The target was an HxlR family transcriptional regulator from Actinomycetes.

Target sequence: MPTLTAAQRREIERLEYDAFLAQCPSRQLLDQLSSKWVTLLLCALHERPHRYSELAREVAGVSQKMLTQTLRTLERDGLITRSVEATVPVTVTYSITDLGESLFVVVQHLKRWAESNMPAVHRAREAYDEAVLAPTTR

Starting minibinder sequence: SSSVNFEEMTLEELVDKTLELMEESVEESKVSEEDKKRFFSKAKIGRKIMKRYKGSPFQPIVAYDVVLMPLAFRRYLLEKSSQ

Structure prediction before any mutation:
């Protein structure tokens, strides 16, 4: 059986990566998980459990509709739990799960990467725009 | 709220732990055995891709992709099994 070259292994791994990305069952679900509200909510719940009204105050600009939808999505994904206490009135508290915590830290790594690399991205973007906008003589 | 210190993990350890938590939840779910195997196969591919990018300055983007895709697939499978 022939041994794969390094180039052949890289090509197979790229095809596996492309196939992995193409197998996503729902692009819309990924878009929901990428929303800025998810990041802000997980950040808040990383600090401590919150009631709904506390989240509404801490996540500036979020509508009640969007907050409710986002919390449902996070709960369905197992990133947070919702607990209900039989107080008067009833108390509903949201808490982050271990899965939610681990995802939050992955997102923090991406955020730090972006902050470190944005000057290079801007320079690359400017170089591309300058090349595209340059007049051609033909 | 968690006793696990995710912030002290390397990125590879973090991805592995995140996928492990998903795998545990899928294993305990009512998802069919066939669909559980599909999920575990995707998690295995994600770990392989993550290892492929060890030392790459782009590893944080890859980490995000390889955890987010299985998370979305997990949601799909859990919703499918509830119908």
């Amino acid at each position: 059986m022939p041994t794969l070259t390094a180039a052949q292994r890289r090509e197979i791994e790229r095809l596996e990566y492309d196939a992995f990305l193409a197998q996503c069952p729902s692009r819309q679900l990924l878009d929901q998980l990428s929303s800025k509200w998810v990041t802000l909510l997980l950040c808040a719940l990383h600090e401590r459990p919150h009631r709904y009204s506390e989240l509404a105050r801490e996540v500036a600009g979020v509508s009640q509709k969007m907050l409710t939808q986002t919390l449902r999505t996070l709960e369905r994904d197992g990133l947070i739990t919702r607990s209900v206490e039989a107080t008067v009135p009833v108390t509903v508290t949201y808490s982050i799960t271990d899965l939610g915590e681990s995802l939050f830290v992955v997102v923090q790594h991406l955020k730090r990467w972006a902050e470190s690399n944005m000057p290079a991205v801007h320079r690359a973007r400017e170089a591309y725009d300058e090349a595209v906008l340059a007049p051609t003589t033909r | 709220s968690s006793s696990v210190n995710f912030e002290e993990m390397t990125l590879e350890e973090l991805v592995d732990k995140t996928l492990e938590l998903m795998e545990e939840s899928v294993e305990e779910s009512k998802v069919s055995e066939e669909d559980k195997k599909r999920f575990f196969s995707k998690a295995k591919i994600g770990r392989k891709i993550m290892k492929r990018y060890k030392g790459s300055p782009f590893q944080p983007i890859v980490a995000y992709d390889v955890v987010l895709m299985p998370l979305a697939f997990r949601r799909y499978l859990l919703e499918k099994s509830s119908q």

All structures and binding changes described here were computed, not measured.

## Step 1: Asp65Arg

Asp65Arg, in the binder's third helix, was computed to be favorable and entered the working design. The aspartate had only grazed target Tyr17 and Phe20, and the arginine found no steady partner. The contacts did not explain the gain, though removing a carboxylate from beside aromatic rings may have helped.

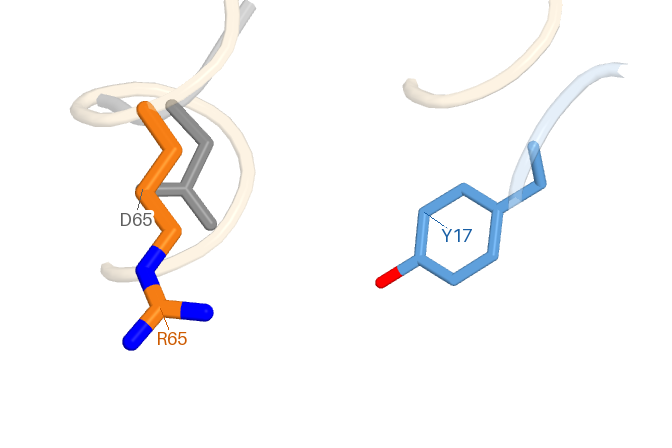
Asp65Arg near target Tyr17, with the old side chain gray, the new one orange and target residues blue. These views use one predicted model apiece and draw its polar contacts as dashes; the text follows the consensus of the predictions, so the two can differ.

## Step 2: Arg65Gln + Met69Asn

Arg65Gln + Met69Asn, both in helix 3, was predicted to be tolerated, without a gain, and was not kept. Binder Gln65 brushed target Tyr17 and Phe20, while Asn69 lay against Phe20 as methionine had. Apparently a smaller, polar side chain could also cover that ring.

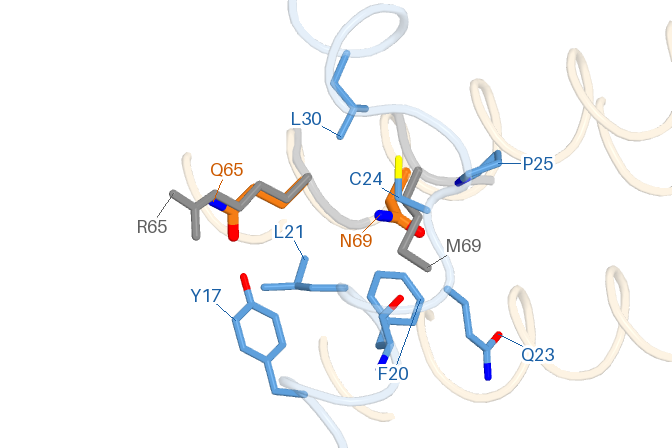
Arg65Gln + Met69Asn beside target Tyr17, Phe20 and Pro25.

## Step 3: Phe6Tyr + Arg65Phe

Phe6Tyr + Arg65Phe was computed to be neutral, leaving the working design unchanged. In the binder's opening loop, tyrosine preserved the contacts with target Glu101, Ser102 and Val105, though not Asp98. Binder Phe65, like the arginine, made no lasting contact.

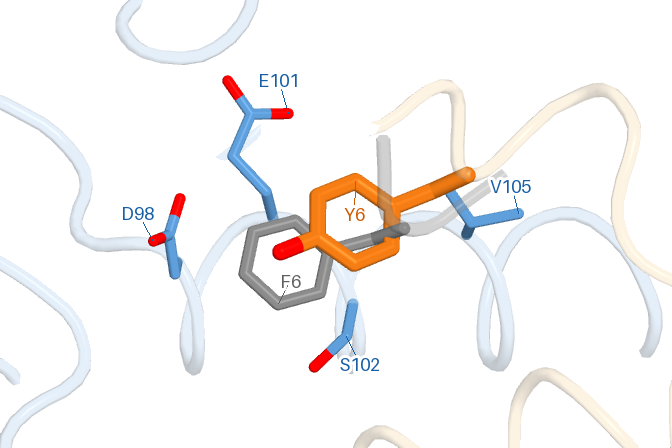
Phe6Tyr with target Asp98, Glu101, Ser102 and Val105.

## Step 4: Ala63Glu

Ala63Glu, in helix 3, was predicted to destabilize the complex greatly and was discarded. Alanine had lightly touched target Val106; glutamate had no steady partner, and binder Thr18 shifted its packing from target Ser102 to Leu103. A larger, charged group probably fitted poorly beside this nonpolar surface.

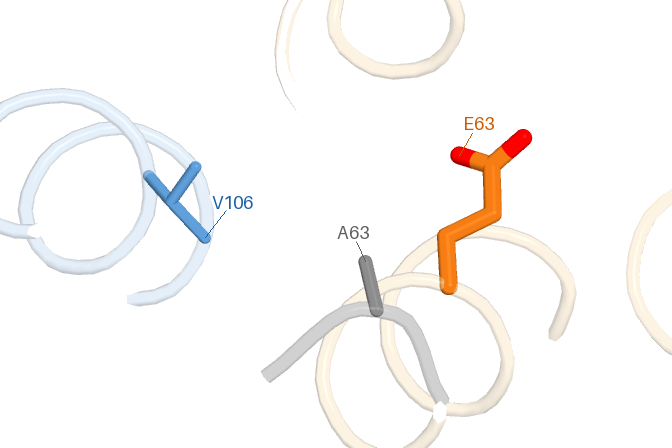
Ala63Glu beside target Val106.

## Step 5: Leu21Glu + Lys48Glu

The calculation strongly disfavored Leu21Glu + Lys48Glu, and the pair was dropped. Binder Leu21, in helix 1, had rested against target Asp98 and Leu99, while Lys48, in helix 2, had no steady contact at this stage. The variant could not be placed reliably. Repulsion between the new Glu21 and target Asp98 was a plausible cause, but neither mutation was tested alone.

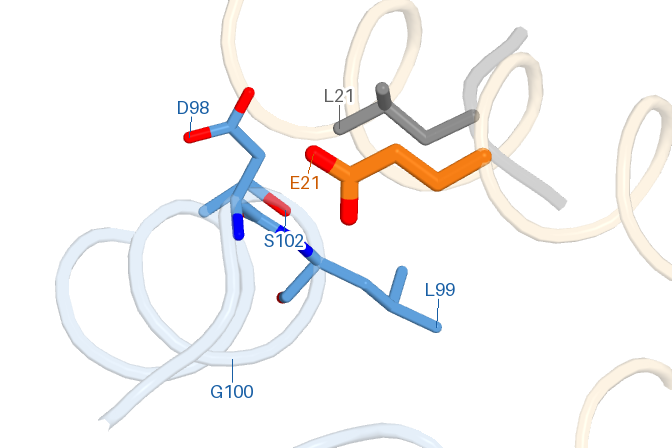
Leu21Glu, overlaid on the earlier design's pose, near target Asp98 and Leu99.

## Step 6: Phe6Leu + Met69Ser

Phe6Leu + Met69Ser was predicted to be tolerated but brought no advantage and was not adopted. Leucine still reached target Glu101, Ser102 and Val105, and serine still met target Phe20. This suggested that binder position 6 could manage with nonpolar bulk in place of an aromatic ring.

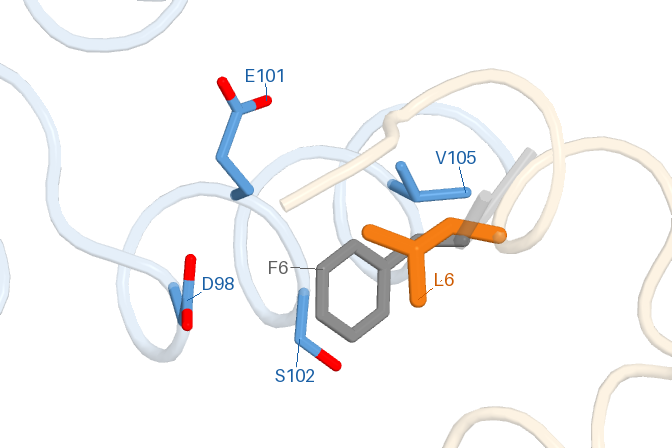
Phe6Leu with target Asp98, Glu101, Ser102 and Val105.

## Step 7: Phe6Asn

Phe6Asn was computed to be unfavorable and was rejected. Of phenylalanine's target partners, asparagine retained only Val105, and binder Leu14 and Tyr64 lost touch with target Ser102 and Val106, respectively. Unlike tyrosine or leucine, a short polar amide seemed unable to cover this face of the target helix.

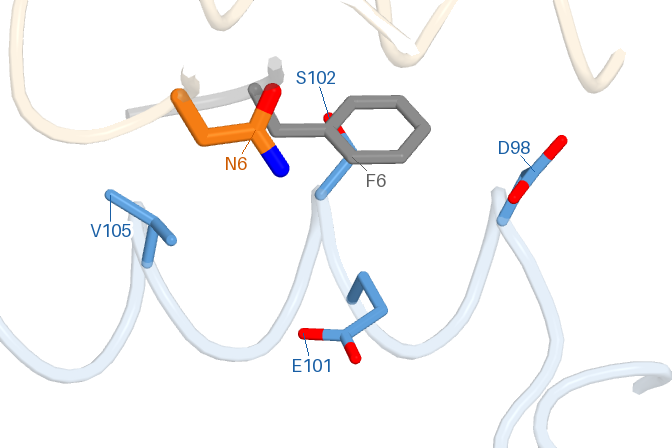
Phe6Asn with target Asp98, Glu101, Ser102 and Val105.

## Step 8: Arg52Lys

Arg52Lys, in helix 2, was neither favored nor disfavored by the calculation, so arginine stayed. Its salt bridge to target Glu13 disappeared, and lysine formed nothing steady instead. The ion pair probably contributed little, as is common where water competes for the charges.

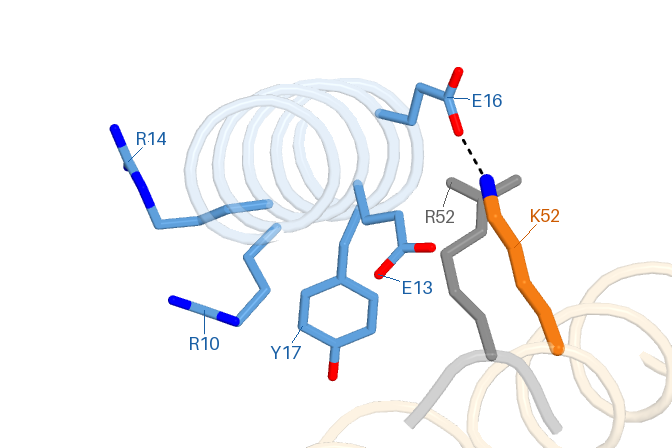
Arg52Lys near target Glu13, Glu16 and Tyr17.

## Step 9: Met69Tyr

Met69Tyr was computed to be neutral and was not retained. Tyrosine leaned on target Phe20, just as methionine, asparagine and serine had. An aromatic ring at this binder position appeared to add nothing.

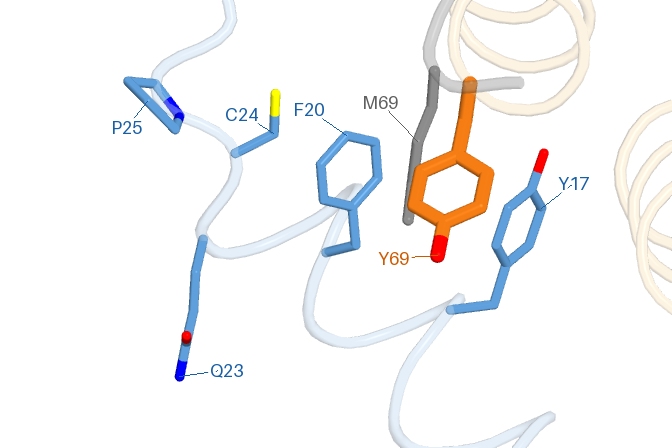
Met69Tyr near target Phe20, Cys24 and Pro25.

## Step 10: Thr18Tyr + Arg65Phe

Thr18Tyr + Arg65Phe was predicted to be damaging and was set aside. In helix 1, tyrosine spread over target Leu99, Ser102 and Leu103 but lost threonine's hydrogen bond to Ser102. Binder Phe65 reached target Leu30, while binder Leu14 and Tyr64 parted from target Val106. Since Arg65Phe had been tolerated in step 3, the bulky tyrosine was the likelier cause, although it was never isolated.

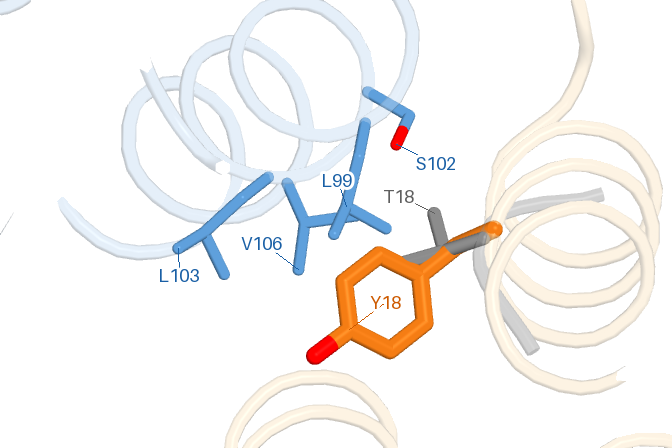
Thr18Tyr with target Leu99, Ser102, Leu103 and Val106.

## Step 11: Ile61Val + Met69Val

Ile61Val + Met69Val, both in helix 3, was predicted to stabilize the complex and joined Asp65Arg in the working design. Binder Val61 kept isoleucine's contacts with target Leu110 and Trp113. Val69 held on to target Phe20 and added Leu21 and Cys24. Its compact, branched shape may have nested better in that patch, though the gain belonged to the pair.

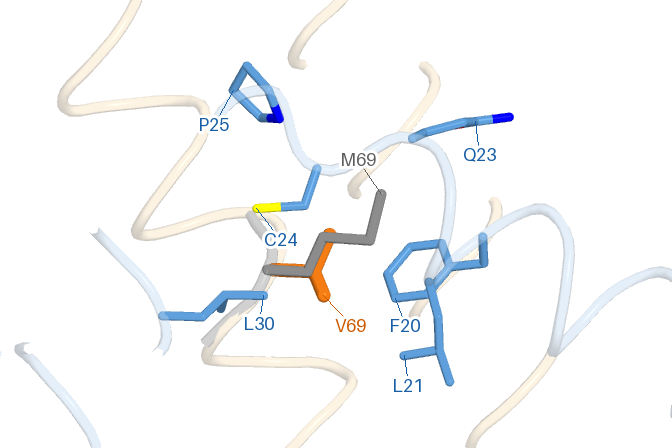
Met69Val among target Phe20, Leu21 and Cys24.

## Step 12: Lys42Met + Leu78Lys

Lys42Met + Leu78Lys was predicted to be advantageous, and both mutations were carried forward. In helix 2, lysine had only skimmed target Phe20 and Gln23, whereas methionine settled against them, perhaps because an uncharged chain suited the aromatic surface. Binder position 78, in helix 3, had no steady contact before or after, and binder Ala72 gained target Pro25. The two mutations' contributions were not separated.

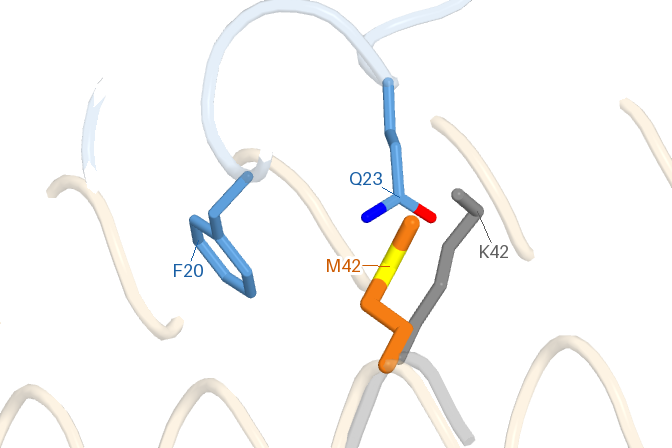
Lys42Met beside target Phe20 and Gln23.

## Step 13: Leu14Met + Arg75Lys

Leu14Met + Arg75Lys was computed to be highly unfavorable and was discarded. In helix 1, binder Leu14 had fitted against target Ser102, Val105 and Val106. In helix 3, Arg75 had contacted target Leu29, hydrogen-bonded to Gln32 and formed a salt bridge with Asp77, despite the target's nearby Arg76. No dependable pose emerged for the variant. Both swaps were conservative, but leucine's branching, arginine's broad guanidinium group or both may have been needed.

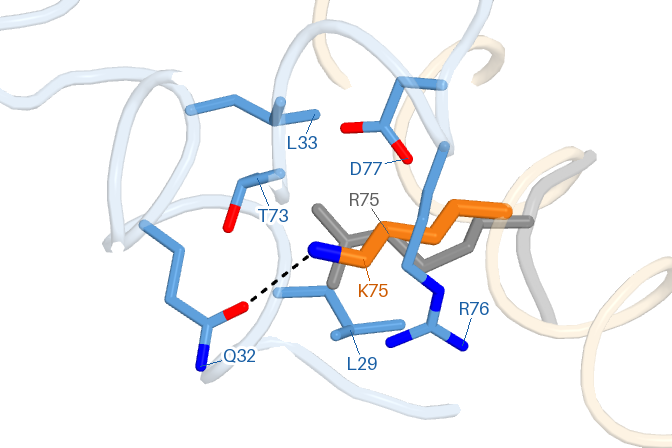
Arg75Lys with target Leu29, Gln32, Arg76 and Asp77.

## Step 14: Phe58Leu + Ala72Glu

Phe58Leu + Ala72Glu was strongly disfavored by the calculation and went no further. In the loop before helix 3, binder Phe58 had lain against target Trp113, which leucine scarcely reached. Glu72 traded alanine's contact with target Pro25 for a faint approach to Leu29 and Leu30, and binder Arg75 lost packing against target Leu29 and Asp77. Weaker aromatic packing and a charge beside leucines could each have contributed.

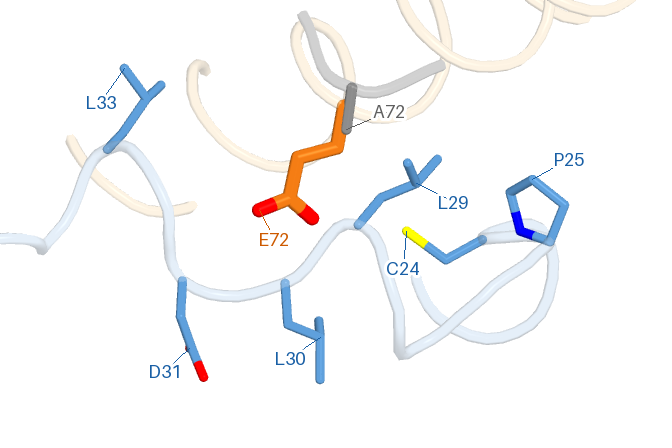
Ala72Glu near target Pro25, Leu29 and Leu30.

## Step 15: Leu14Ala + Arg74Gln

Leu14Ala + Arg74Gln was predicted to destabilize the complex, so the working design stood. Alanine kept target Val105 but lost Ser102 and Val106. In helix 3, glutamine preserved arginine's hydrogen bond to the backbone of target Asp77. Reduced packing at binder position 14 therefore seemed the likelier explanation.

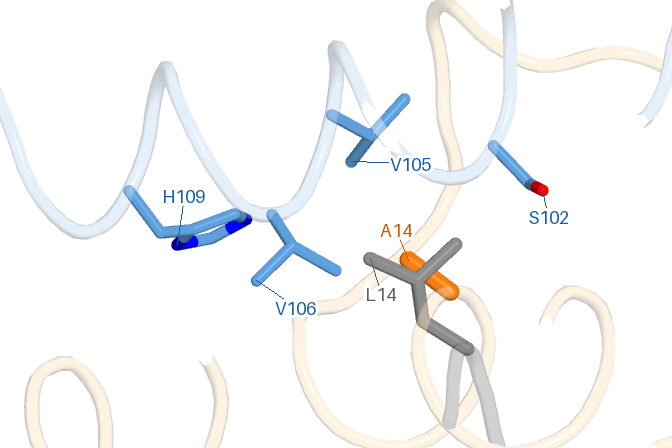
Leu14Ala with target Ser102, Val105 and Val106.

## Step 16: Leu14Pro + Lys48Tyr

Leu14Pro + Lys48Tyr was predicted to be severely damaging and was rejected. Proline touched only target Val105, and binder Phe6 moved from target Asp98, Glu101 and Ser102 toward Arg112. Binder Lys48 had by now formed a salt bridge with target Glu16, which tyrosine merely brushed. Proline, lacking a backbone amide hydrogen, may have distorted helix 1, and the lost ion pair may have added to the cost.

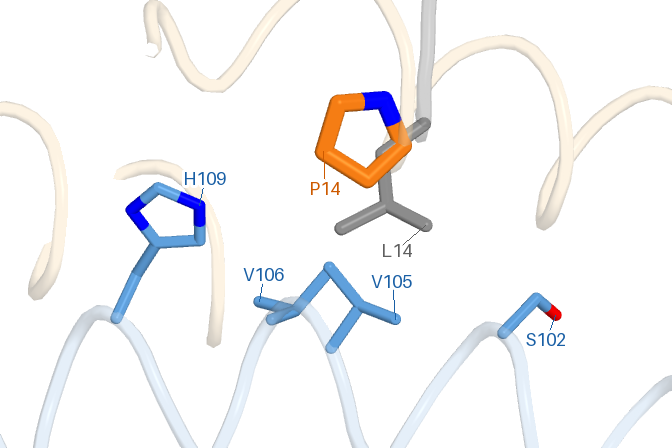
Leu14Pro with target Ser102, Val105 and Val106.

## Step 17: Val66Pro + Val69Ile

Val66Pro + Val69Ile was computed to be very unfavorable and was not kept. Binder position 66 exchanged its hold on target Phe20 for a glancing contact with Tyr17, and position 69 moved from target Phe20 and Cys24 to Tyr17 and Leu21. Binder helix 2 also lost contacts with target Glu16, Phe20 and Gln23. Proline may have bent helix 3, although isoleucine's share was unknown.

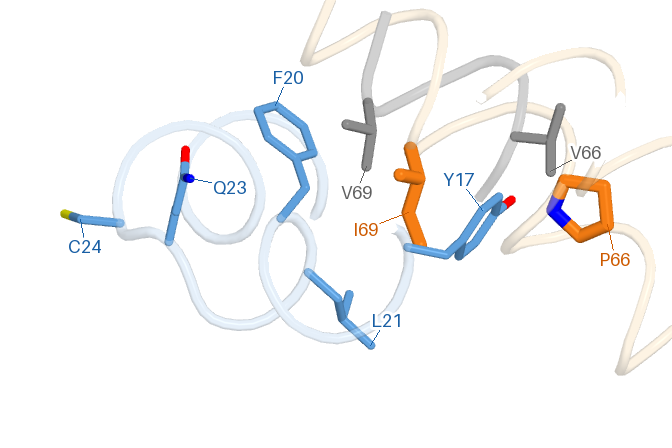
Val66Pro + Val69Ile near target Tyr17, Phe20, Leu21 and Cys24.

## What the predictions favored

The best design came from step 12 and carried Lys42Met + Ile61Val + Asp65Arg + Met69Val + Leu78Lys. It was computed to be far more favorable than the start, with a confidently modelled interface.

Final sequence: SSSVNFEEMTLEELVDKTLELMEESVEESKVSEEDKKRFFSMAKIGRKIMKRYKGSPFQPVVAYRVVLVPLAFRRYLKEKSSQ

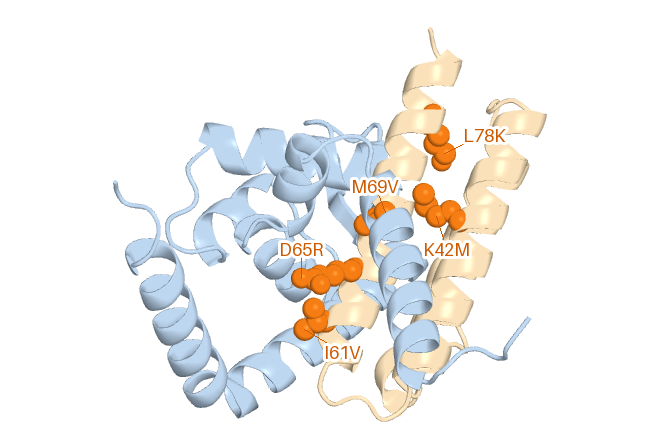
The final complex, with the target pale blue, the binder pale orange and side chains that differ from the start as orange spheres.

Along the target helix bearing Ser102, Val105 and Val106, the predictions favored a large, mostly nonpolar residue at binder position 6. Paired mutations also supported keeping binder Leu14, Leu21 and the small hydrogen-bonding Thr18. Around target Phe20, the best design used nonpolar binder side chains: Met42, Ile45, Ile49, Val66, Val69 and Pro70. Position 69 accepted varied residues, and position 65 fared better with arginine than aspartate.

Binder Phe58 and Val61 covered target Trp113, while Tyr64, Leu68 and Leu71, never mutated, met target leucines and valines. Among the polar contacts, binder Arg75 facing target Gln32 and Asp77 looked worth preserving, whereas the salt bridge from binder Arg52 to target Glu13 seemed dispensable.

The predictions most clearly opposed glutamate in place of binder Ala63 and asparagine at position 6. With the caution owed to paired mutations, they also argued against glutamate at 21 or 72, a bulky ring at 18, any of the tested replacements for Leu14, and new prolines within the contacting helices.